Client: The target is ribonuclease H from Rhizobiaceae.

Target sequence: MKDQATQHRDLLSLMADEILRNAKRPANTGRRRKGKPTAKFKSPFIDDSQGVHVFADGACEPNPGPGGWAYIVIVDGQEVHSASGAAPSTTNNRMELAAVLAALEWITENAAGRPVALYSDSQYVVKGCNEWRHGWKRKGWRRGAAPVLNADLWQAIDAALVDRPQALTWCKGHAGIRGNVRADKLASEALAALKQSRRRAA

Starting minibinder sequence: GLTYKEKQIYFRAVTKELDKLSDRYSKMATEASDSGDPDLAIEVSSEFKVKSRPFHLYWLYLLEELQKDEAREKKGKGR

Predicted starting complex, target first:
């Protein structure tokens, strides 16, 4: 294969050679560190077979650089909606925030009185939405003389959450959770499409 | 390409490396947040995404390939 997508996968396979060399050690050696209560106790089981579940994710490569974001909506075990977007000059954290903001807007317009489980694999986004924004807001969205990082997106997210309160749930980004995998794939596809269109325009 | 068994080995290995990175950066972010330094926690979150992205892309690729292999096996038996 001679296209760039094939070359990209070839490069990822070369990186995997180092991973494989490490994996040739006995399986117990690298996995025996099981003292991390957060990973063990905070890896939630997610059953999306009933109710409204929304998964948001973002991607950016290089960082900073072009990025993509996406969210998907699963109702009673079925994906019923998705959206994505891209930005040519952004950061990974901004794309994660953009995905959540778009998801909150959909939830406000479409899920009114229904309970919604909203997920992100970004601890920054989850802690910011559930905890940190209250302190930032009380301080005028400033950290001393400078604005809080990504204050523009945080102010929009806060306005959405004041309008319709919504807690976020952290989910682990490499645990095979289908809604998160799906959102990540859409965000990565939006990023890839942007990269491809810019190469053609150049 | 890779055989099904090789994909499983690689998938487990990549998942293990992602677990190591996730645990390390999650602990750093929690400590930074608990010490009242959310700027540091934000930087740690960004660094985790940067460091993990090549592994995460390969993880997604292997997951898709394993799912395709498993679907073909089931269809072959259903016929």
């Amino acid at each position: 294969m001679k296209d760039q997508a094939t070359q990209h996968r070839d490069l990822l396979s070369l990186m995997a050679d180092e991973i494989l060399r490490n994996a040739k050690r006995p399986a117990n050696t690298g996995r025996r560190r099981k003292g991390k209560p957060t990973a063990k106790f905070k890896s939630p089981f997610i059953d999306d077979s009933q109710g409204v579940h929304v998964f948001a994710d973002g991607a950016c490569e290089p960082n900073p650089g072009p990025g993509g974001w996406a969210y998907i909506v699963i109702v009673d075990g079925q994906e019923v909606h998705s959206a994505s977007g891209a930005a040519p000059s952004t950061t990974n954290n901004r794309m994660e925030l953009a995905a959540v903001l778009a998801a909150l807007e959909w939830i406000t317009e479409n899920a009114a009185g229904r309970p919604v489980a909203l997920y992100s694999d970004s601890q920054y986004v989850v802690k910011g939405c559930n905890e940190w924004r209250h302190g930032w807001k009380r301080k005028g969205w400033r950290r001393g003389a400078a604005p809080v990082l990504n204050a523009d997106l945080w102010q929009a997210i806060d306005a959405a959450l004041v309008d319709r309160p919504q807690a976020l749930t952290w989910c682990k980004g490499h645990a095979g959770i289908r809604g998160n995998v799906r959102a990540d794939k859409l965000a990565s596809e939006a990023l890839a499409a942007l990269k491809q269109s810019r190469r053609r325009a150049a | 390409g890779l055989t099904y068994k090789e994909k499983q080995i690689y998938f487990r290995a990549v998942t293990k490396e992602l677990d190591k990175l996730s645990d390390r950066y999650s602990k750093m972010a929690t400590e930074a947040s608990d010490s009242g330094d959310p700027d540091l926690a934000i930087e740690v979150s960004s660094e985790f995404k940067v460091k993990s992205r090549p592994f995460h892309l390969y993880w997604l690729y292997l997951l898709e390939e394993l799912q395709k292999d498993e679907a073909r096996e089931k269809k072959g038996k259903g016929r």

Consultant: All structures and binding effects here come from computation, not measurement.

Client: The first candidate is Pro38→Ile, in the binder's second helix, where proline rests against the target's Trp132. What happens?

Consultant: Predicted affinity increases sharply, and this becomes the baseline. Isoleucine touches the same tryptophan, so the benefit may come from a better hydrophobic fit or a steadier helix.

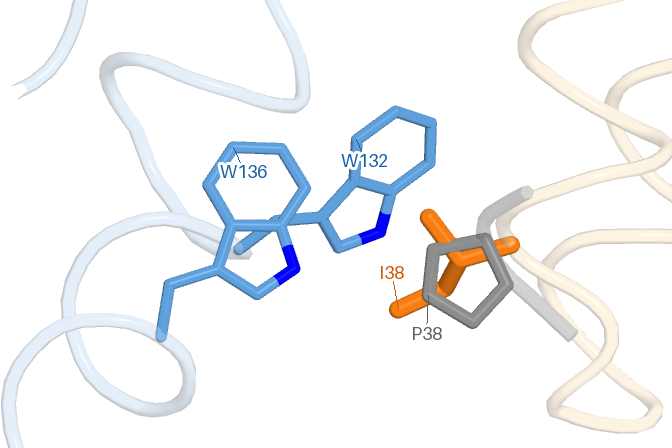
Pro38→Ile near target Trp132 and Trp136, with the old side chain gray, the new one orange and target residues blue. The close-ups each come from a single predicted structure, whose polar contacts are dashed; only those that persist from model to model count as bonds in the text.

Client: Further along that helix, Ser46 hydrogen-bonds to target Asn63 and Asn92. What about Ser46→Asp?

Consultant: There is a large decrease in predicted affinity. Aspartate keeps only the bond to Asn63, and its charge is probably unwelcome near the target's acidic residues.

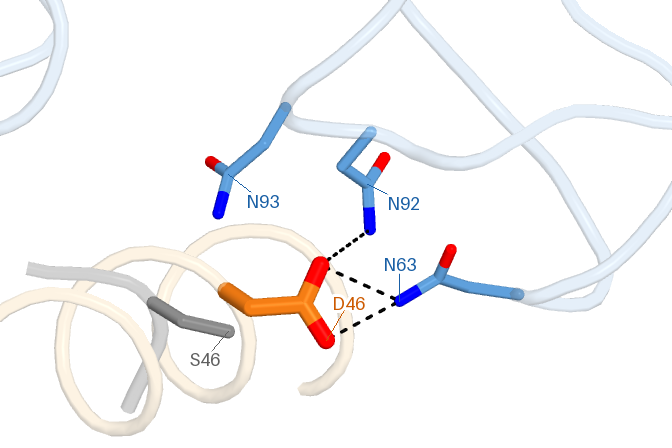
Ser46→Asp beside target Asn63, Asn92 and Asn93.

Client: And Ser46→Tyr, between those same asparagines?

Consultant: Predicted affinity again decreases steeply. Tyrosine lies against target Asn63 and bonds to its backbone, but loses Asn92. The binder's salt bridges to target Asp57 and Glu61 also disappear, suggesting that the ring crowds its neighbors.

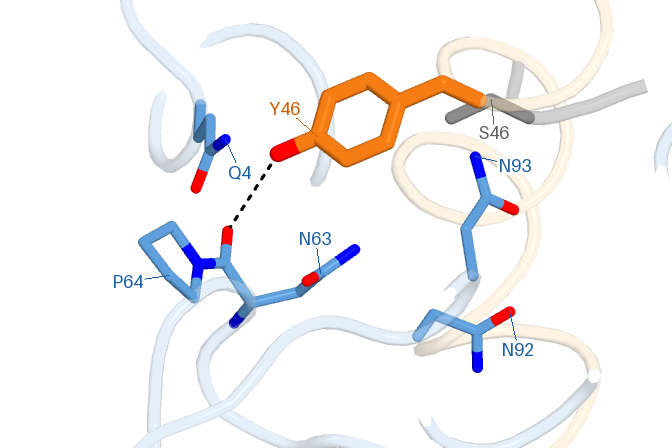
Ser46→Tyr with target Asn63, Pro64, Asn92 and Asn93.

Client: Lys49, a turn onward, forms salt bridges with target Asp57, Glu96 and Asp121. How does Lys49→Thr fare?

Consultant: It greatly decreases predicted affinity, and no reliable binding arrangement emerges. Short, neutral threonine presumably can neither reach that acidic cluster nor balance its charge.

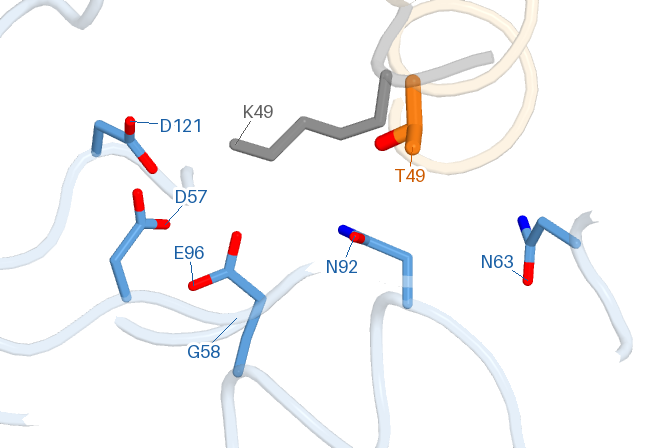
Lys49→Thr with target Asp57, Glu96 and Asp121.

Client: Leu60, later in the second helix, only grazes target Val181 and Asp184. What does Leu60→Tyr do?

Consultant: Predicted affinity decreases. Tyrosine sits against both residues and hydrogen-bonds to Asp184, so the contacts do not explain the loss.

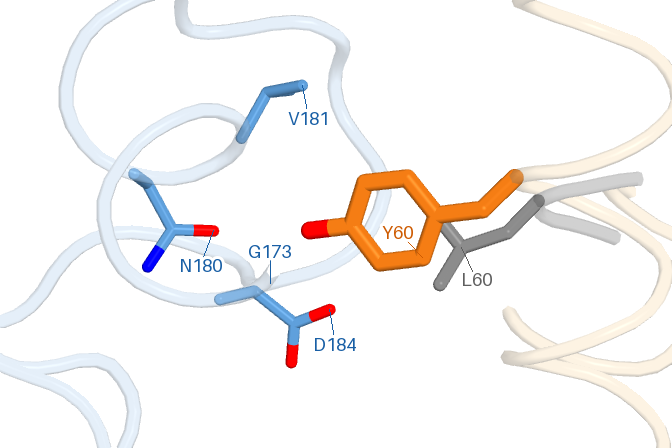
Leu60→Tyr near target Val181 and Asp184.

Client: Back at Ser46, with its bonds to target Asn63 and Asn92, what about Ser46→Gln?

Consultant: This decreases predicted affinity, though less than aspartate or tyrosine does. Glutamine touches target Asn92 and bonds to Asn93, giving up serine's hydrogen bonds. Together, these candidates suggest that a small hydroxyl fits this spot best.

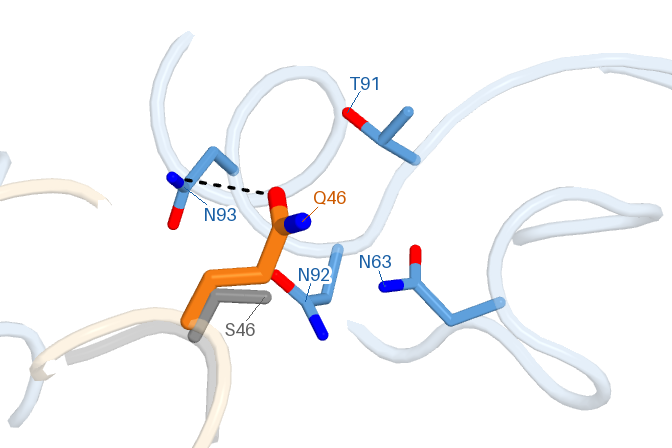
Ser46→Gln beside target Asn63, Asn92 and Asn93.

Client: Arg53, in the second helix, lies along target Glu61 and forms a salt bridge with it. What follows from Arg53→Ile?

Consultant: A large decrease in predicted affinity follows, with the binder's placement left uncertain. Losing the charge pair is the likely cause.

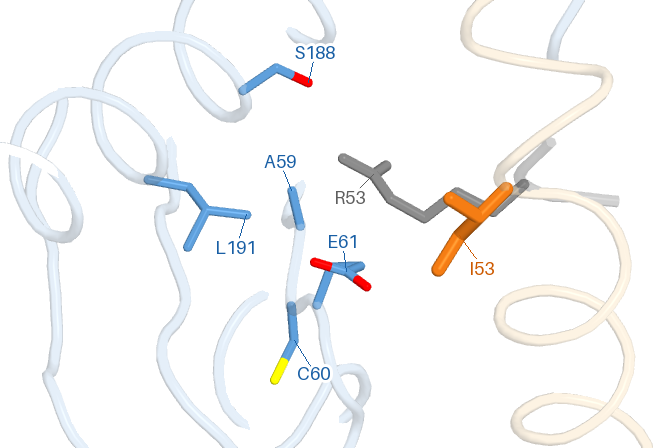
Arg53→Ile with target Glu61, Ser188 and Leu191.

Client: The next candidate combines Ile42→Leu and Phe55→Arg in that helix. In the baseline, Ile42 contacts target Tyr124 and Trp136, while Phe55 meets target Met15.

Consultant: Predicted affinity is essentially unchanged, so neither change is kept. Leucine retains Tyr124, and arginine only brushes target Met15 and Glu18. Both positions may be tolerant, although opposing effects could cancel.

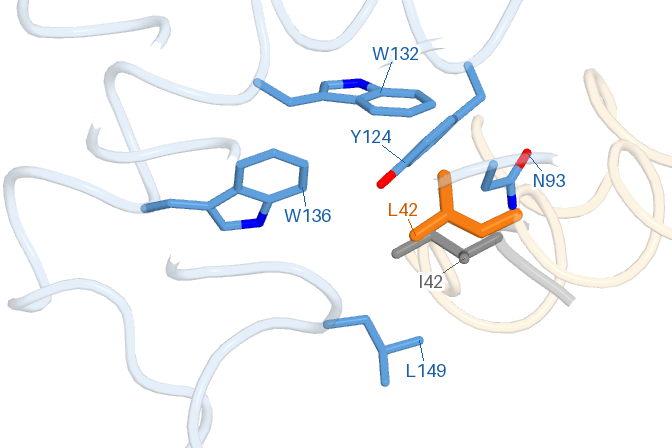
Ile42→Leu among target Tyr124, Trp132 and Trp136.

Client: What if Lys49→His replaces the lysine that pairs with target Asp57, Glu96 and Asp121?

Consultant: Predicted affinity decreases sharply. Histidine hydrogen-bonds to target Asn92 and the Cys60 backbone, but the salt bridges vanish, as does the one from binder Arg53. A shorter, mostly neutral side chain seems a poor match for so much negative charge.

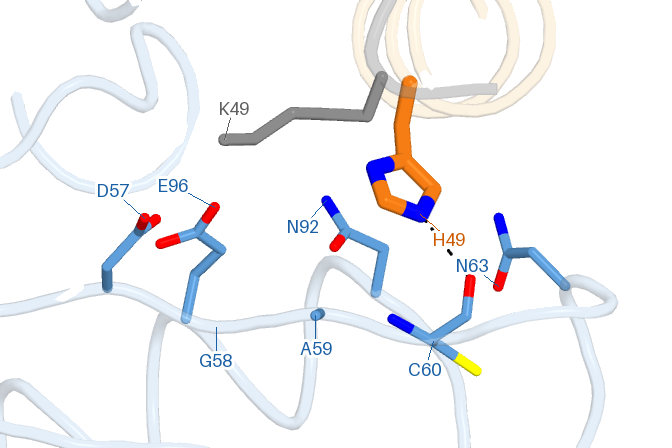
Lys49→His with target Asp57, Cys60, Asn92 and Glu96.

Client: How about Leu60→Arg with Tyr61→Met? In the second helix, the leucine hardly reaches target Val181 and Asp184, and the tyrosine skims target Leu12.

Consultant: The pair increases predicted affinity, and both join Ile38 in the baseline. Arginine forms a salt bridge with target Asp184 and a hydrogen bond to Ser188, while methionine settles against target His8. The added charge pair plausibly helps, but neither change is tested alone.

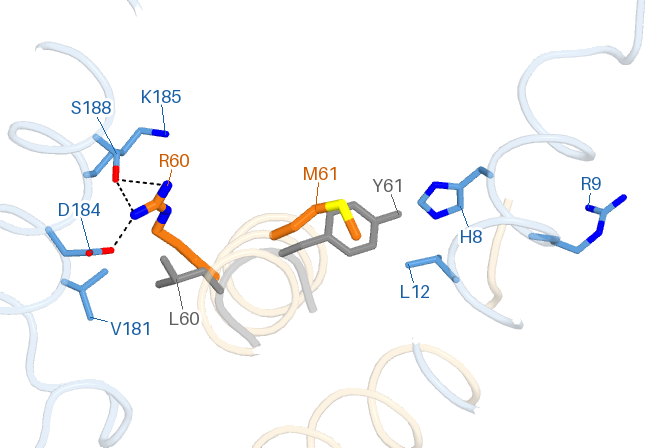
Leu60→Arg and Tyr61→Met with target His8, Leu12, Asp184 and Ser188.

Client: Ser26, in the first helix, hydrogen-bonds to target Gln123, and Asp39, in the second, pairs with target Arg143. What do Ser26→Arg and Asp39→Glu do together?

Consultant: They decrease predicted affinity substantially. Glutamate preserves the salt bridge, while arginine trades the hydrogen bond for packing against target Phe41, Gln123 and Trp170. That trade may be costly, but either change could be responsible.

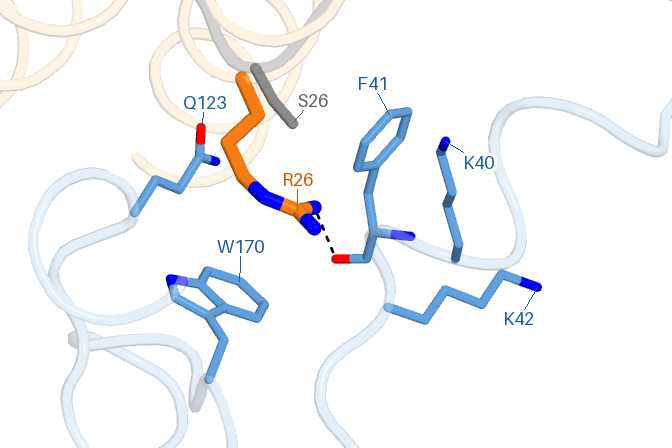
Ser26→Arg near target Phe41, Gln123 and Trp170.

Client: Leu2, in the binder's opening loop, touches target His8. Does Leu2→Trp matter?

Consultant: Predicted affinity stays about level, and leucine remains. Tryptophan contacts target Ser13 instead, perhaps exchanging one peripheral contact for another of similar value.

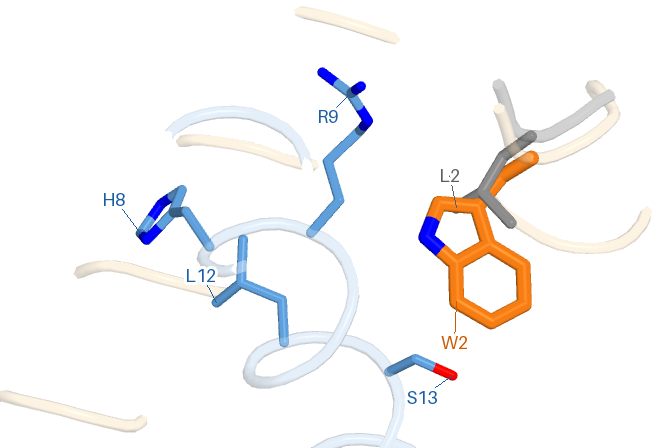
Leu2→Trp near target His8 and Ser13.

Client: Returning to Arg53 and its salt bridge with target Glu61, what about Arg53→Leu?

Consultant: The decrease in predicted affinity is large. Leucine still touches Glu61 but cannot pair with its charge, and the binder shifts position. As with isoleucine, hydrophobic bulk appears to be no substitute for the salt bridge.

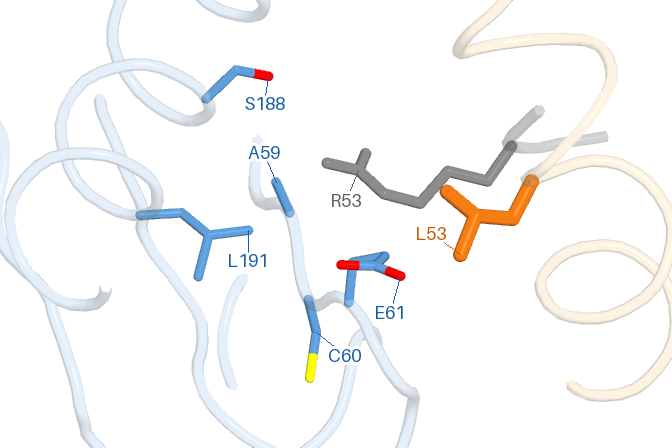
Arg53→Leu with target Glu61, Ser188 and Leu191.

Client: Ala41, in the second helix, sits against target Trp132. How does Ala41→Leu turn out?

Consultant: Predicted affinity decreases greatly, and the complex has no dependable geometry. Alanine's methyl group probably fills the available space, leaving too little room for leucine.

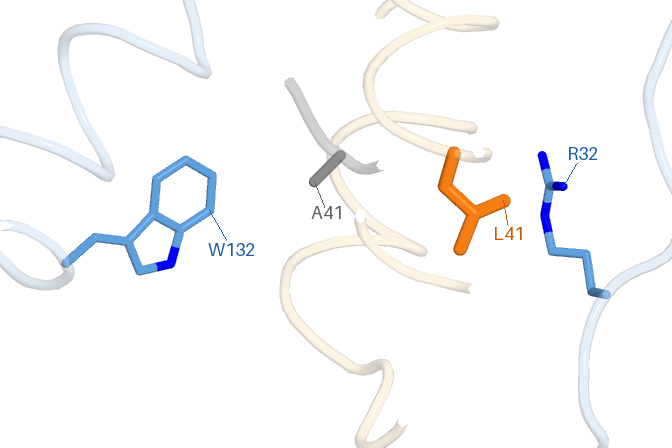
Ala41→Leu, overlaid on the baseline pose, with target Arg32 and Trp132.

Client: In the first helix, Leu18 leans on target His174. What about Leu18→Val?

Consultant: That change decreases predicted affinity. Valine still meets His174, so the contacts offer no clear explanation. Its shorter reach or lower preference for helices may matter.

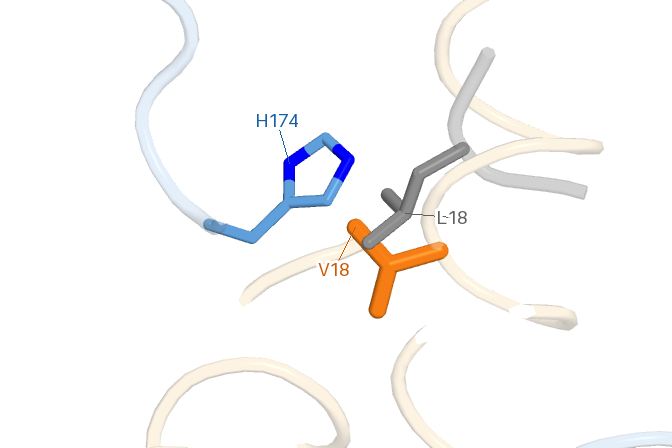
Leu18→Val beside target His174.

Client: Another candidate pairs Glu31→Lys with Lys49→Gly. Glu31, in the first helix, has no lasting target contact, while Lys49 bridges to the target's acidic cluster.

Consultant: Predicted affinity decreases steeply, and the binder cannot be placed with confidence. Glycine removes the charge and may loosen the helix. That fits the other Lys49 replacements, though a contribution from Glu31→Lys cannot be excluded.

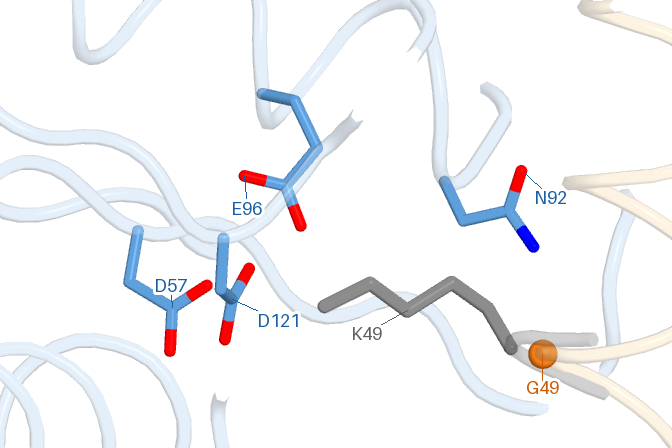
Lys49→Gly, overlaid on the baseline pose, with target Asp57, Glu96 and Asp121.

Client: Ala29, in the first helix, makes only glancing contact with target Gln123. What does Ala29→Phe do?

Consultant: Predicted affinity increases, and the change enters the baseline. The ring nestles among target Phe41, Gln123, Tyr124, Lys127 and Trp132, probably filling an aromatic hollow that alanine leaves empty.

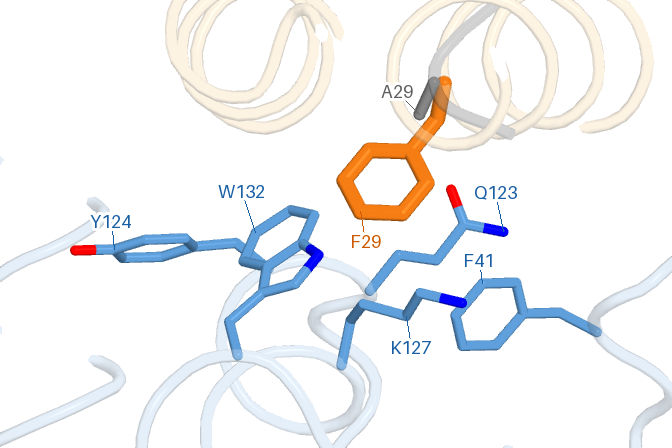
Ala29→Phe among target Phe41, Gln123, Tyr124, Lys127 and Trp132.

Client: Which design ranks highest overall?

Consultant: The one carrying Ala29→Phe, Pro38→Ile, Leu60→Arg and Tyr61→Met, whose predicted affinity is far above that of the starting design.

Its sequence is: GLTYKEKQIYFRAVTKELDKLSDRYSKMFTEASDSGDIDLAIEVSSEFKVKSRPFHLYWRMLLEELQKDEAREKKGKGR

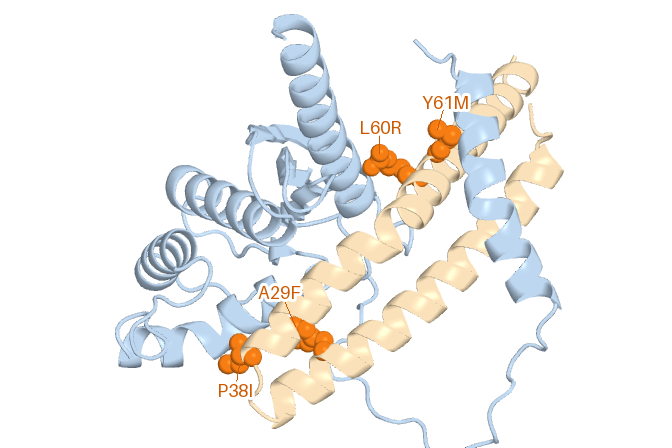
The whole final complex, with the target pale blue, the binder pale orange and side chains that differ from the start as orange spheres.

Client: So what does this target want from a binder?

Consultant: The predictions favor long, positive side chains facing its acidic residues: Lys49 for target Asp57, Glu96 and Asp121, and Arg53 for target Glu61. Nearby, they favor small, polar Ser46 between target Asn63 and Asn92. Arg60, facing target Asp184, extends the charge pattern, though it is supported only together with Met61.

Around target Trp132, they favor hydrophobic side chains sized to the space: aromatic Phe29, branched Ile38 and small Ala41. Against target His174, leucine is preferred to valine at binder position 18.

They argue against removing the positive charge at binder positions 49 or 53, enlarging Ser46 or Ala41, placing tyrosine at 60, or combining Arg26 with Glu39. Extra contacts alone do not ensure higher predicted affinity, especially when they displace well-matched salt bridges and hydrogen bonds.